Scientist: The target is a transferase hexapeptide repeat protein from Leptonema: MSKGFSLEDSPNHRCVNAQPDSVFLHPSSSVIGNVTLGEHCSIWPSTVLRADLGAIEIGRGVNIQDGSILHTDSGGRLTIGDYTLVGHKVMLHGCSIGRACLVGIGTIVLDGAQIGDGAMITAGCLIRGGMKIPPFALVVAKDGDVKVYENKARTLLTVMGSLEYIRLARRYEKGEFGPVSSEEHNASEVEARRILKEMFDRDFK

The starting antibody Fv, numbered sequentially along each chain, is: VH: EVQLQQSGAELVKPGASVKLSCTSSGFTSTLTYQQWVKQRPEEGLEWIGRIFPFAGNLKYDPKFQGKATITVDTSSNTAYLQLNSLTSEDTALYYCTRSNSSLDGFPEYWGQGTLVTVSA VL: DIQMTQSPASLSASVGETVTITCRASGNVYKFLSWFQQKQGKSPQLLVYSASKLADGVPSRFSGSGSGTQYSLKINSLQPEDFGTYYCQHLLKKNHTFGGGTKLEIK

Modelled complex:
Amino acid sequence: MSKGFSLEDSPNHRCVNAQPDSVFLHPSSSVIGNVTLGEHCSIWPSTVLRADLGAIEIGRGVNIQDGSILHTDSGGRLTIGDYTLVGHKVMLHGCSIGRACLVGIGTIVLDGAQIGDGAMITAGCLIRGGMKIPPFALVVAKDGDVKVYENKARTLLTVMGSLEYIRLARRYEKGEFGPVSSEEHNASEVEARRILKEMFDRDFK
Amino acid sequence: EVQLQQSGAELVKPGASVKLSCTSSGFTSTLTYQQWVKQRPEEGLEWIGRIFPFAGNLKYDPKFQGKATITVDTSSNTAYLQLNSLTSEDTALYYCTRSNSSLDGFPEYWGQGTLVTVSA
Amino acid sequence: DIQMTQSPASLSASVGETVTITCRASGNVYKFLSWFQQKQGKSPQLLVYSASKLADGVPSRFSGSGSGTQYSLKINSLQPEDFGTYYCQHLLKKNHTFGGGTKLEIK
């Protein structure tokens, strides 16, 4: 059973703003250079965060799932807001992603793209450089491009997913695996509603 | 405003156990660490351990493994510290703390302390 | 385990003076270090977090600095209400150890 990765296990990396007790770094992940990780972040197997030329700044409660790659060019910044869920095999390059976003499996987000708070990018999207996605939008891959549906994201489900990844990271520390109980699911929903109310001053369905 | 209300003073016999409580009111998140701190009379602060209420994960200072048991009841926003096999060395003031999510996880909120006196 | 060595253990200073209290960690704590003030008979209060950030309501005469293994709390222009005991604490990985404390007495 793999345990979380600590700052002490990352020689030659500069990850000075990570709270090591709250951050989960899978041993097969790589975190290189000027990377900031907020508390309760989790970085999953075969994931690469490489800030060797610029900076990567990751907010609180973010999960970067298996096989994802984050990089930015010289002097650039890549930012991800609190409680965003980054699905498996995502490529993020030099972009800005808001709070409580879902970036679906296999999505590519290129330099200068801006993803508004609460947006949901479904699987397999290509978000071209400089694109601006409105807050709370649902984005779907269509004909080599994307279709944007304003105010259609299920943002509560996104934050619940991020909270379940926080729980999963803690289960890795205990060597515990198995399905989420109804009690755990309910606890995630309660906390997600509290977070979203605090973050956006409104209730979510 | 967040407030931490601790249970009242305890006078106990050597060898007994005691369970202290700490109830949070106001804005409190299960995603912030709850910690316990010991301070013997005229001495400094000693970290006992902490719990992550959302997932139940625990960490103790080695000095307190076997001595202390930290638990939470998230439905009542109450944390507990149980101290076992009490001796005179356990006579102390016990504080609970909680972090504020806007302070990068550092503890901002402190309870008033609970005095435990072991009669011997 | 990371141990904190706090110095001096006690300090006497006059109102208006500037004092500096230090904490040395036995290993790098990466600025995961806080400073607390405890007045007689009261709970500790957070002064500084993340090595250099002031908690809400803390006067600007307090400042924290440092990196790696060496950290300082500076109090400019001491006031009568500043006497008490000061503690550092790290929040890195293993245990969240406090320094031994510095008792500040105003002459």

Where does it sit?

Colleague: It covers target residues N17 to V23, loop residues E39, H40, R60 and Y83, and helical surfaces spanning L163 to K174 and A187 to E198. All structures and binding effects here are computed, not measured.

Scientist: What happens with heavy-chain S to V at position 29 and F to I at position 52?

Colleague: Predicted affinity falls sharply. Heavy-chain S29 hydrogen-bonds to target E191 and R194, while F52 rests against target H40, I166 and R170. The replacements remove a hydroxyl and an aromatic ring, and either could matter, but the variant cannot be placed reliably.

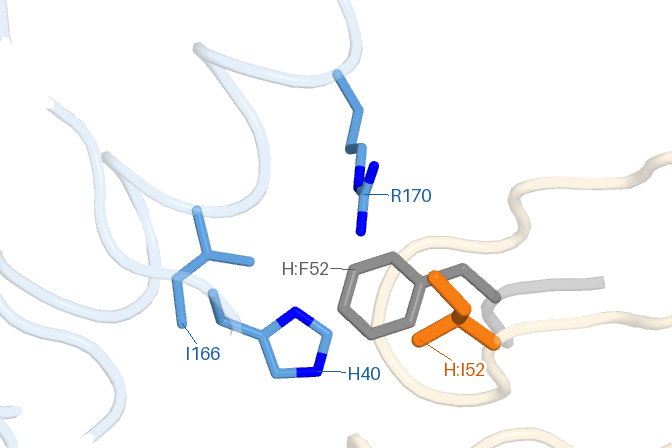
Heavy-chain F to I at position 52 near target H40, I166 and R170, with old side chains gray, new ones orange and target residues blue. Throughout, dashed lines are the polar contacts of just the one model drawn; the description keeps to bonds found in a majority of the models.

Scientist: And heavy-chain L to Q at position 31 and A to V at position 55, with light-chain F to H at position 32?

Colleague: Together they are predicted to be harmless, without helping. Heavy-chain Q31 gives up target L163 but hydrogen-bonds to Y83 and E191, and V55 adds contact with target R167. Light-chain H32 loses target Q19. Gains and losses may cancel, and the starting design stays.

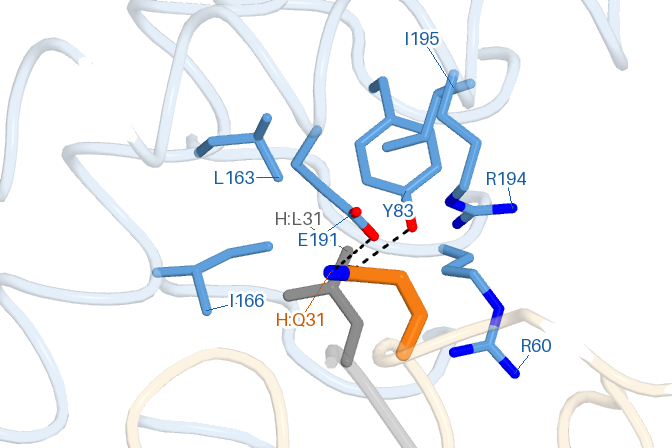
Heavy-chain L to Q at position 31 among target Y83, L163, E191 and I195.

Scientist: How about light-chain Y to N at position 30 and L to Y at position 92?

Colleague: This variant outperforms in silico and becomes the best design so far. Light-chain Y30 has no stable partner, whereas the smaller N30 hydrogen-bonds to the target's V16 backbone. Light-chain Y92 lies against target P20, as leucine did. The new bond may help, though neither replacement is isolated.

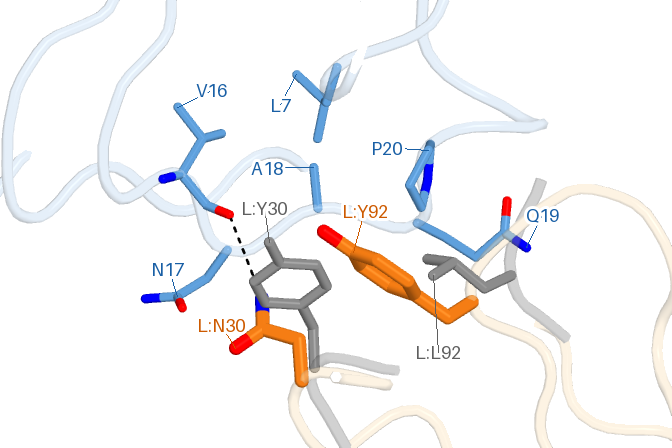
Light-chain Y to N at position 30 and L to Y at position 92 beside target V16 and P20.

Scientist: On that design, what about heavy-chain G to P at position 105 and light-chain H to N at position 96?

Colleague: The pair is predicted to be harmful and is dropped. Light-chain H96 hydrogen-bonds to target D21, which the shorter asparagine does not hold. Heavy-chain position 105 only grazes the target either way, but proline may constrain CDR-H3, and heavy-chain N57 loses its hydrogen bonds to target R170 and E173.

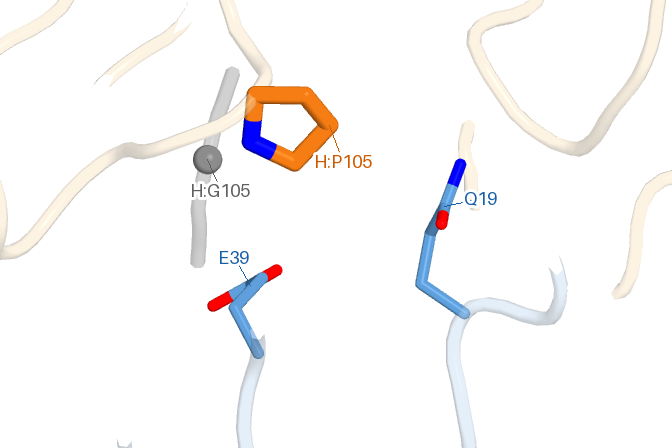
Heavy-chain G to P at position 105 near target Q19 and E39.

Scientist: Suppose we take heavy-chain F to D at position 54, with light-chain Y to F at position 92 and H to R at position 96?

Colleague: It underperforms badly in silico. Heavy-chain F54 nestles among target L163, I166, R167, S188 and E191. Aspartate forms salt bridges with target R167 and R171, but abandons most of that packing and approaches negative E184. Light-chain F92 keeps target P20, and R96 pairs with target D21. The pose shifts, and the new salt bridges seemingly cannot replace the ring.

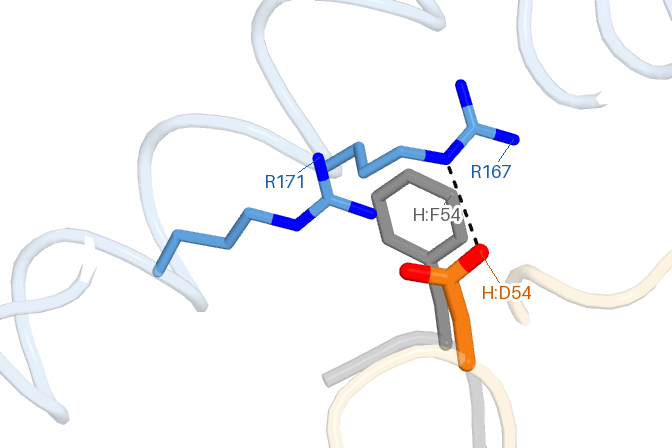
Heavy-chain F to D at position 54 near target R167 and R171, with the earlier binder overlaid on the new pose.

Scientist: What of heavy-chain R to K at position 50 and F to Y at position 52, plus light-chain F to L at position 32?

Colleague: Predicted affinity falls steeply. Beforehand, heavy-chain R50 skims target D21, heavy-chain F52 sits against target I166 and its neighbours, and light-chain F32 covers target A18 and Q19. The replacements look mild, but no dependable binding arrangement emerges to explain the loss.

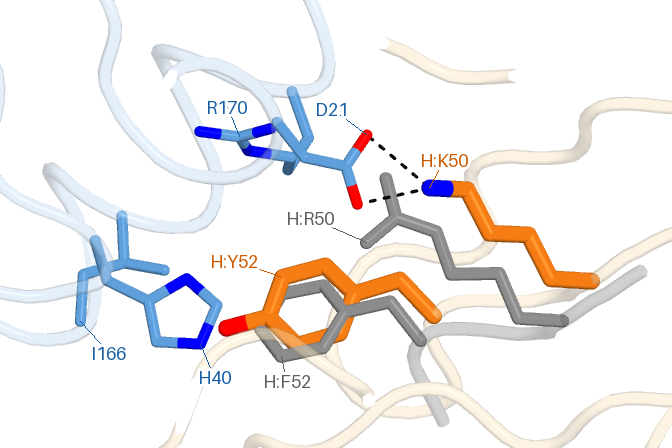
Heavy-chain R to K at position 50 and F to Y at position 52 near target D21, H40, I166 and R170.

Scientist: And heavy-chain N to D at position 57, S to E at position 101 and D to P at position 104?

Colleague: Predicted affinity rises, making this the best design so far. Heavy-chain D57 trades hydrogen bonds for a salt bridge with target R170. Heavy-chain E101 leaves target E39 and R60 to hydrogen-bond with Y83 and pair with R194, despite nearby negative E198. Heavy-chain P104 settles against target E39 and H40, where aspartate made no lasting contact. Better charge matching and packing probably combine.

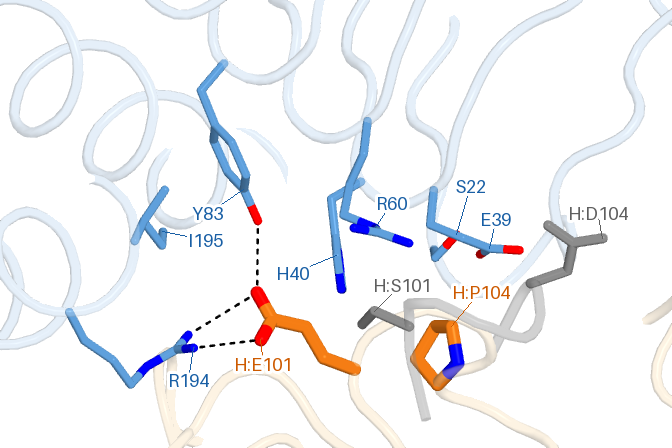
Heavy-chain S to E at position 101 and D to P at position 104 among target E39, H40, Y83 and R194.

Scientist: From there, how do heavy-chain S to Q at position 29, E to W at position 101 and S to Q at position 102 fare?

Colleague: They are predicted to be very harmful. Heavy-chain Q29 loses serine's hydrogen bond to target R194, and W101 swaps the R194 salt bridge for packing against target R60 and E198. Heavy-chain position 102 remains peripheral. Releasing target R194 at both positions is a plausible cause.

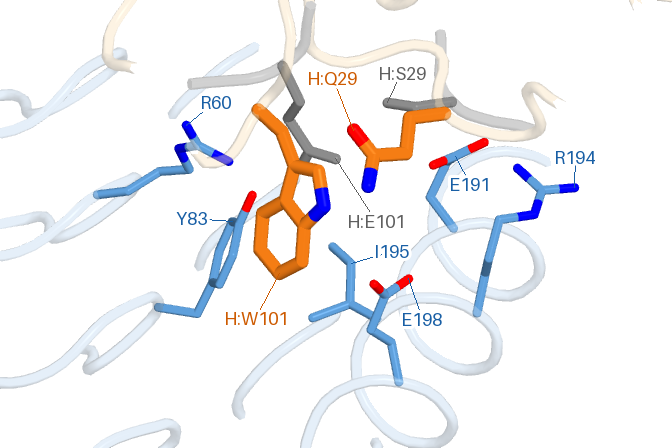
Heavy-chain S to Q at position 29 and E to W at position 101 near target R60, R194 and E198.

Scientist: What about heavy-chain F to V at position 54, A to S at position 55 and E to D at position 101?

Colleague: The variant underperforms heavily in silico. Its placement is too uncertain to read contacts. Valine may underfill the space around target L163 and I166, serine puts a hydroxyl where alanine touched target R167 and R170, and aspartate may fall short of target R194.

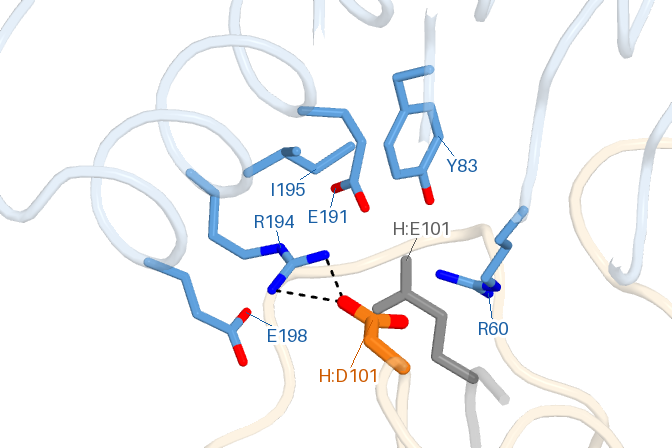
Heavy-chain E to D at position 101 near target Y83, R194 and E198.

Scientist: And heavy-chain Y to R at position 33, F to W at position 54 and E to I at position 101?

Colleague: Predicted affinity falls. Heavy-chain W54 keeps phenylalanine's partners and adds target A187, so the larger ring seems to fit. Heavy-chain R33 pairs with target D21 and E39 but surrenders tyrosine's hold on R170, and I101 touches target R60 instead of pairing with R194. Those losses may outweigh the gains.

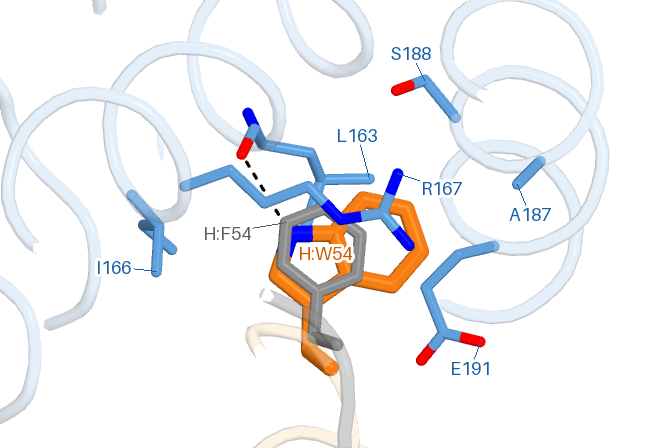
Heavy-chain F to W at position 54 among target L163, I166, R167 and A187.

Scientist: How about heavy-chain T to S at position 30 and P to Y at position 104?

Colleague: This is predicted to be harmful. Heavy-chain T30 hydrogen-bonds to target E191 through backbone and side chain, whereas serine only brushes it, perhaps because threonine's methyl helps orient the hydroxyl. Heavy-chain Y104 keeps target E39 but exchanges H40 for G38.

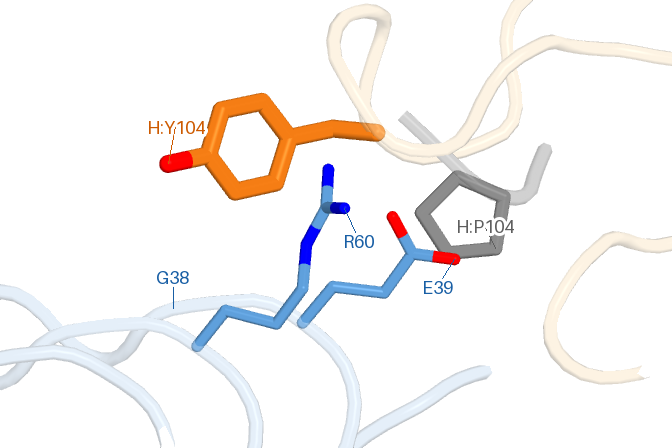
Heavy-chain P to Y at position 104 near target G38 and E39, with the earlier binder overlaid on the new pose.

Scientist: What follows from heavy-chain R to G at position 50 and P to G at position 104, with light-chain Y to F at position 92?

Colleague: A large fall in predicted affinity. Heavy-chain G50 forfeits arginine's salt bridge with target D21. Heavy-chain G104 replaces proline's packing with a backbone hydrogen bond to target E39, while light-chain F92 retains target P20. The glycines may also loosen the binding surface.

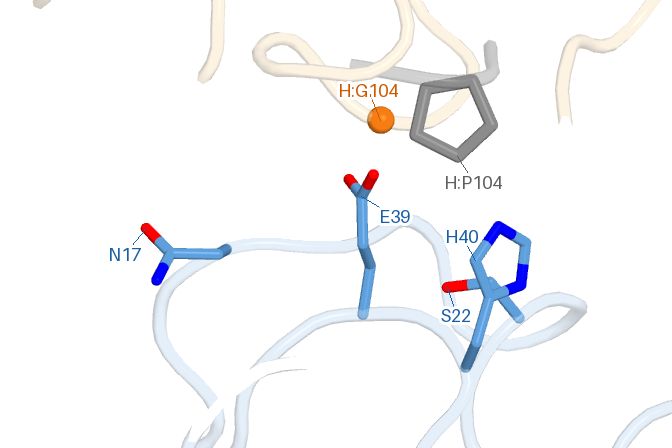
Heavy-chain P to G at position 104 beside target E39 and H40.

Scientist: And heavy-chain S to K at position 102, with light-chain Y to L at position 92 and K to S at position 94?

Colleague: These are predicted to be helpful, giving a new best design so far. Heavy-chain K102 lies along target R60, which serine only skimmed. Light-chain L92 releases target P20, and S94 loses a faint touch on target D21. However, unchanged light-chain K93 now packs against target P20 and hydrogen-bonds to the P20 and V23 backbones. Its smaller neighbours may let it settle there.

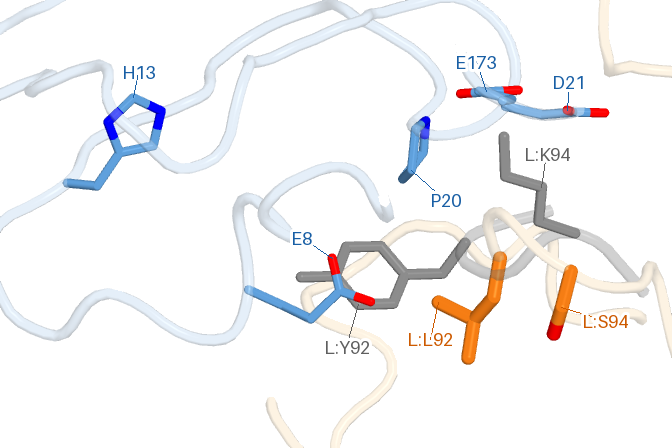
Light-chain Y to L at position 92 and K to S at position 94 near target P20 and D21.

Scientist: What about heavy-chain P to A at position 107, with light-chain F to Y at position 32 and H to Y at position 96?

Colleague: Predicted affinity holds about level, so they are not kept. Heavy-chain position 107 stays clear of the target. Light-chain Y32 adds target V16 and a hydrogen bond to the A18 backbone, and Y96 preserves histidine's bonds to target Q19 and D21. Light-chain K93 loses target P20 and V23, possibly offsetting the gains.

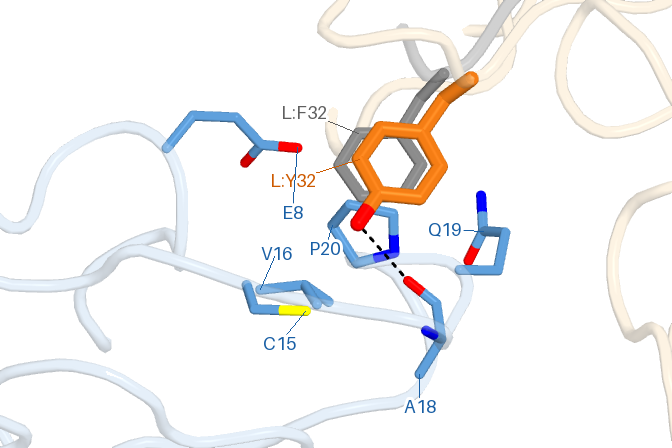
Light-chain F to Y at position 32 beside target V16, A18, Q19 and P20.

Scientist: Which design is best overall?

Colleague: The one carrying heavy-chain D57, E101, K102 and P104 with light-chain N30 and S94, and light-chain position 92 back at leucine. It far outperforms the start in silico, with a confidently modelled interface: VH: EVQLQQSGAELVKPGASVKLSCTSSGFTSTLTYQQWVKQRPEEGLEWIGRIFPFAGDLKYDPKFQGKATITVDTSSNTAYLQLNSLTSEDTALYYCTRSNEKLPGFPEYWGQGTLVTVSA VL: DIQMTQSPASLSASVGETVTITCRASGNVNKFLSWFQQKQGKSPQLLVYSASKLADGVPSRFSGSGSGTQYSLKINSLQPEDFGTYYCQHLLKSNHTFGGGTKLEIK

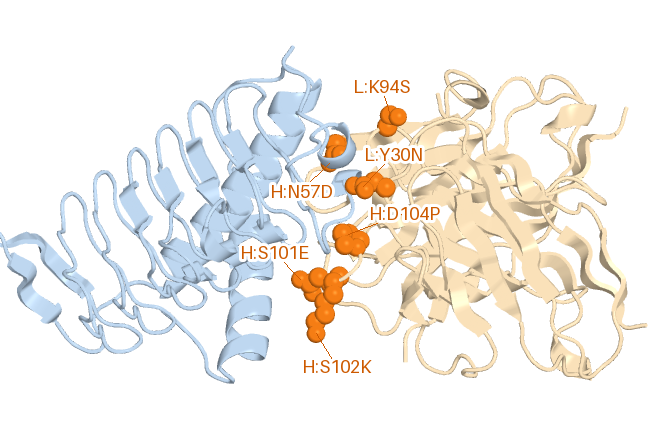
The whole final complex, with the target pale blue, the binder pale orange and side chains differing from the start as orange spheres.

Scientist: So what does this target want?

Colleague: Every variant combines replacements, so individual preferences are inferred. The predictions favor phenylalanines at heavy-chain 52 and 54 over the target patch around I166, and a compact proline at heavy-chain 104 against target E39 and H40. They favor acids at heavy-chain 57 and 101 for target R170 and R194, with heavy-chain S29 and T30 hydrogen-bonding to target R194 and E191.

Target D21 suits positive heavy-chain R50 and K59, plus hydrogen bonds from heavy-chain Y33 and light-chain position 96. Target P20 suits a ring at light-chain 32 and the long side chain of light-chain K93. The predictions argue against shrinking heavy-chain F54, altering F52, putting glycine at heavy-chain 50 or 104, or giving up the polar contacts with target D21, R170 and R194.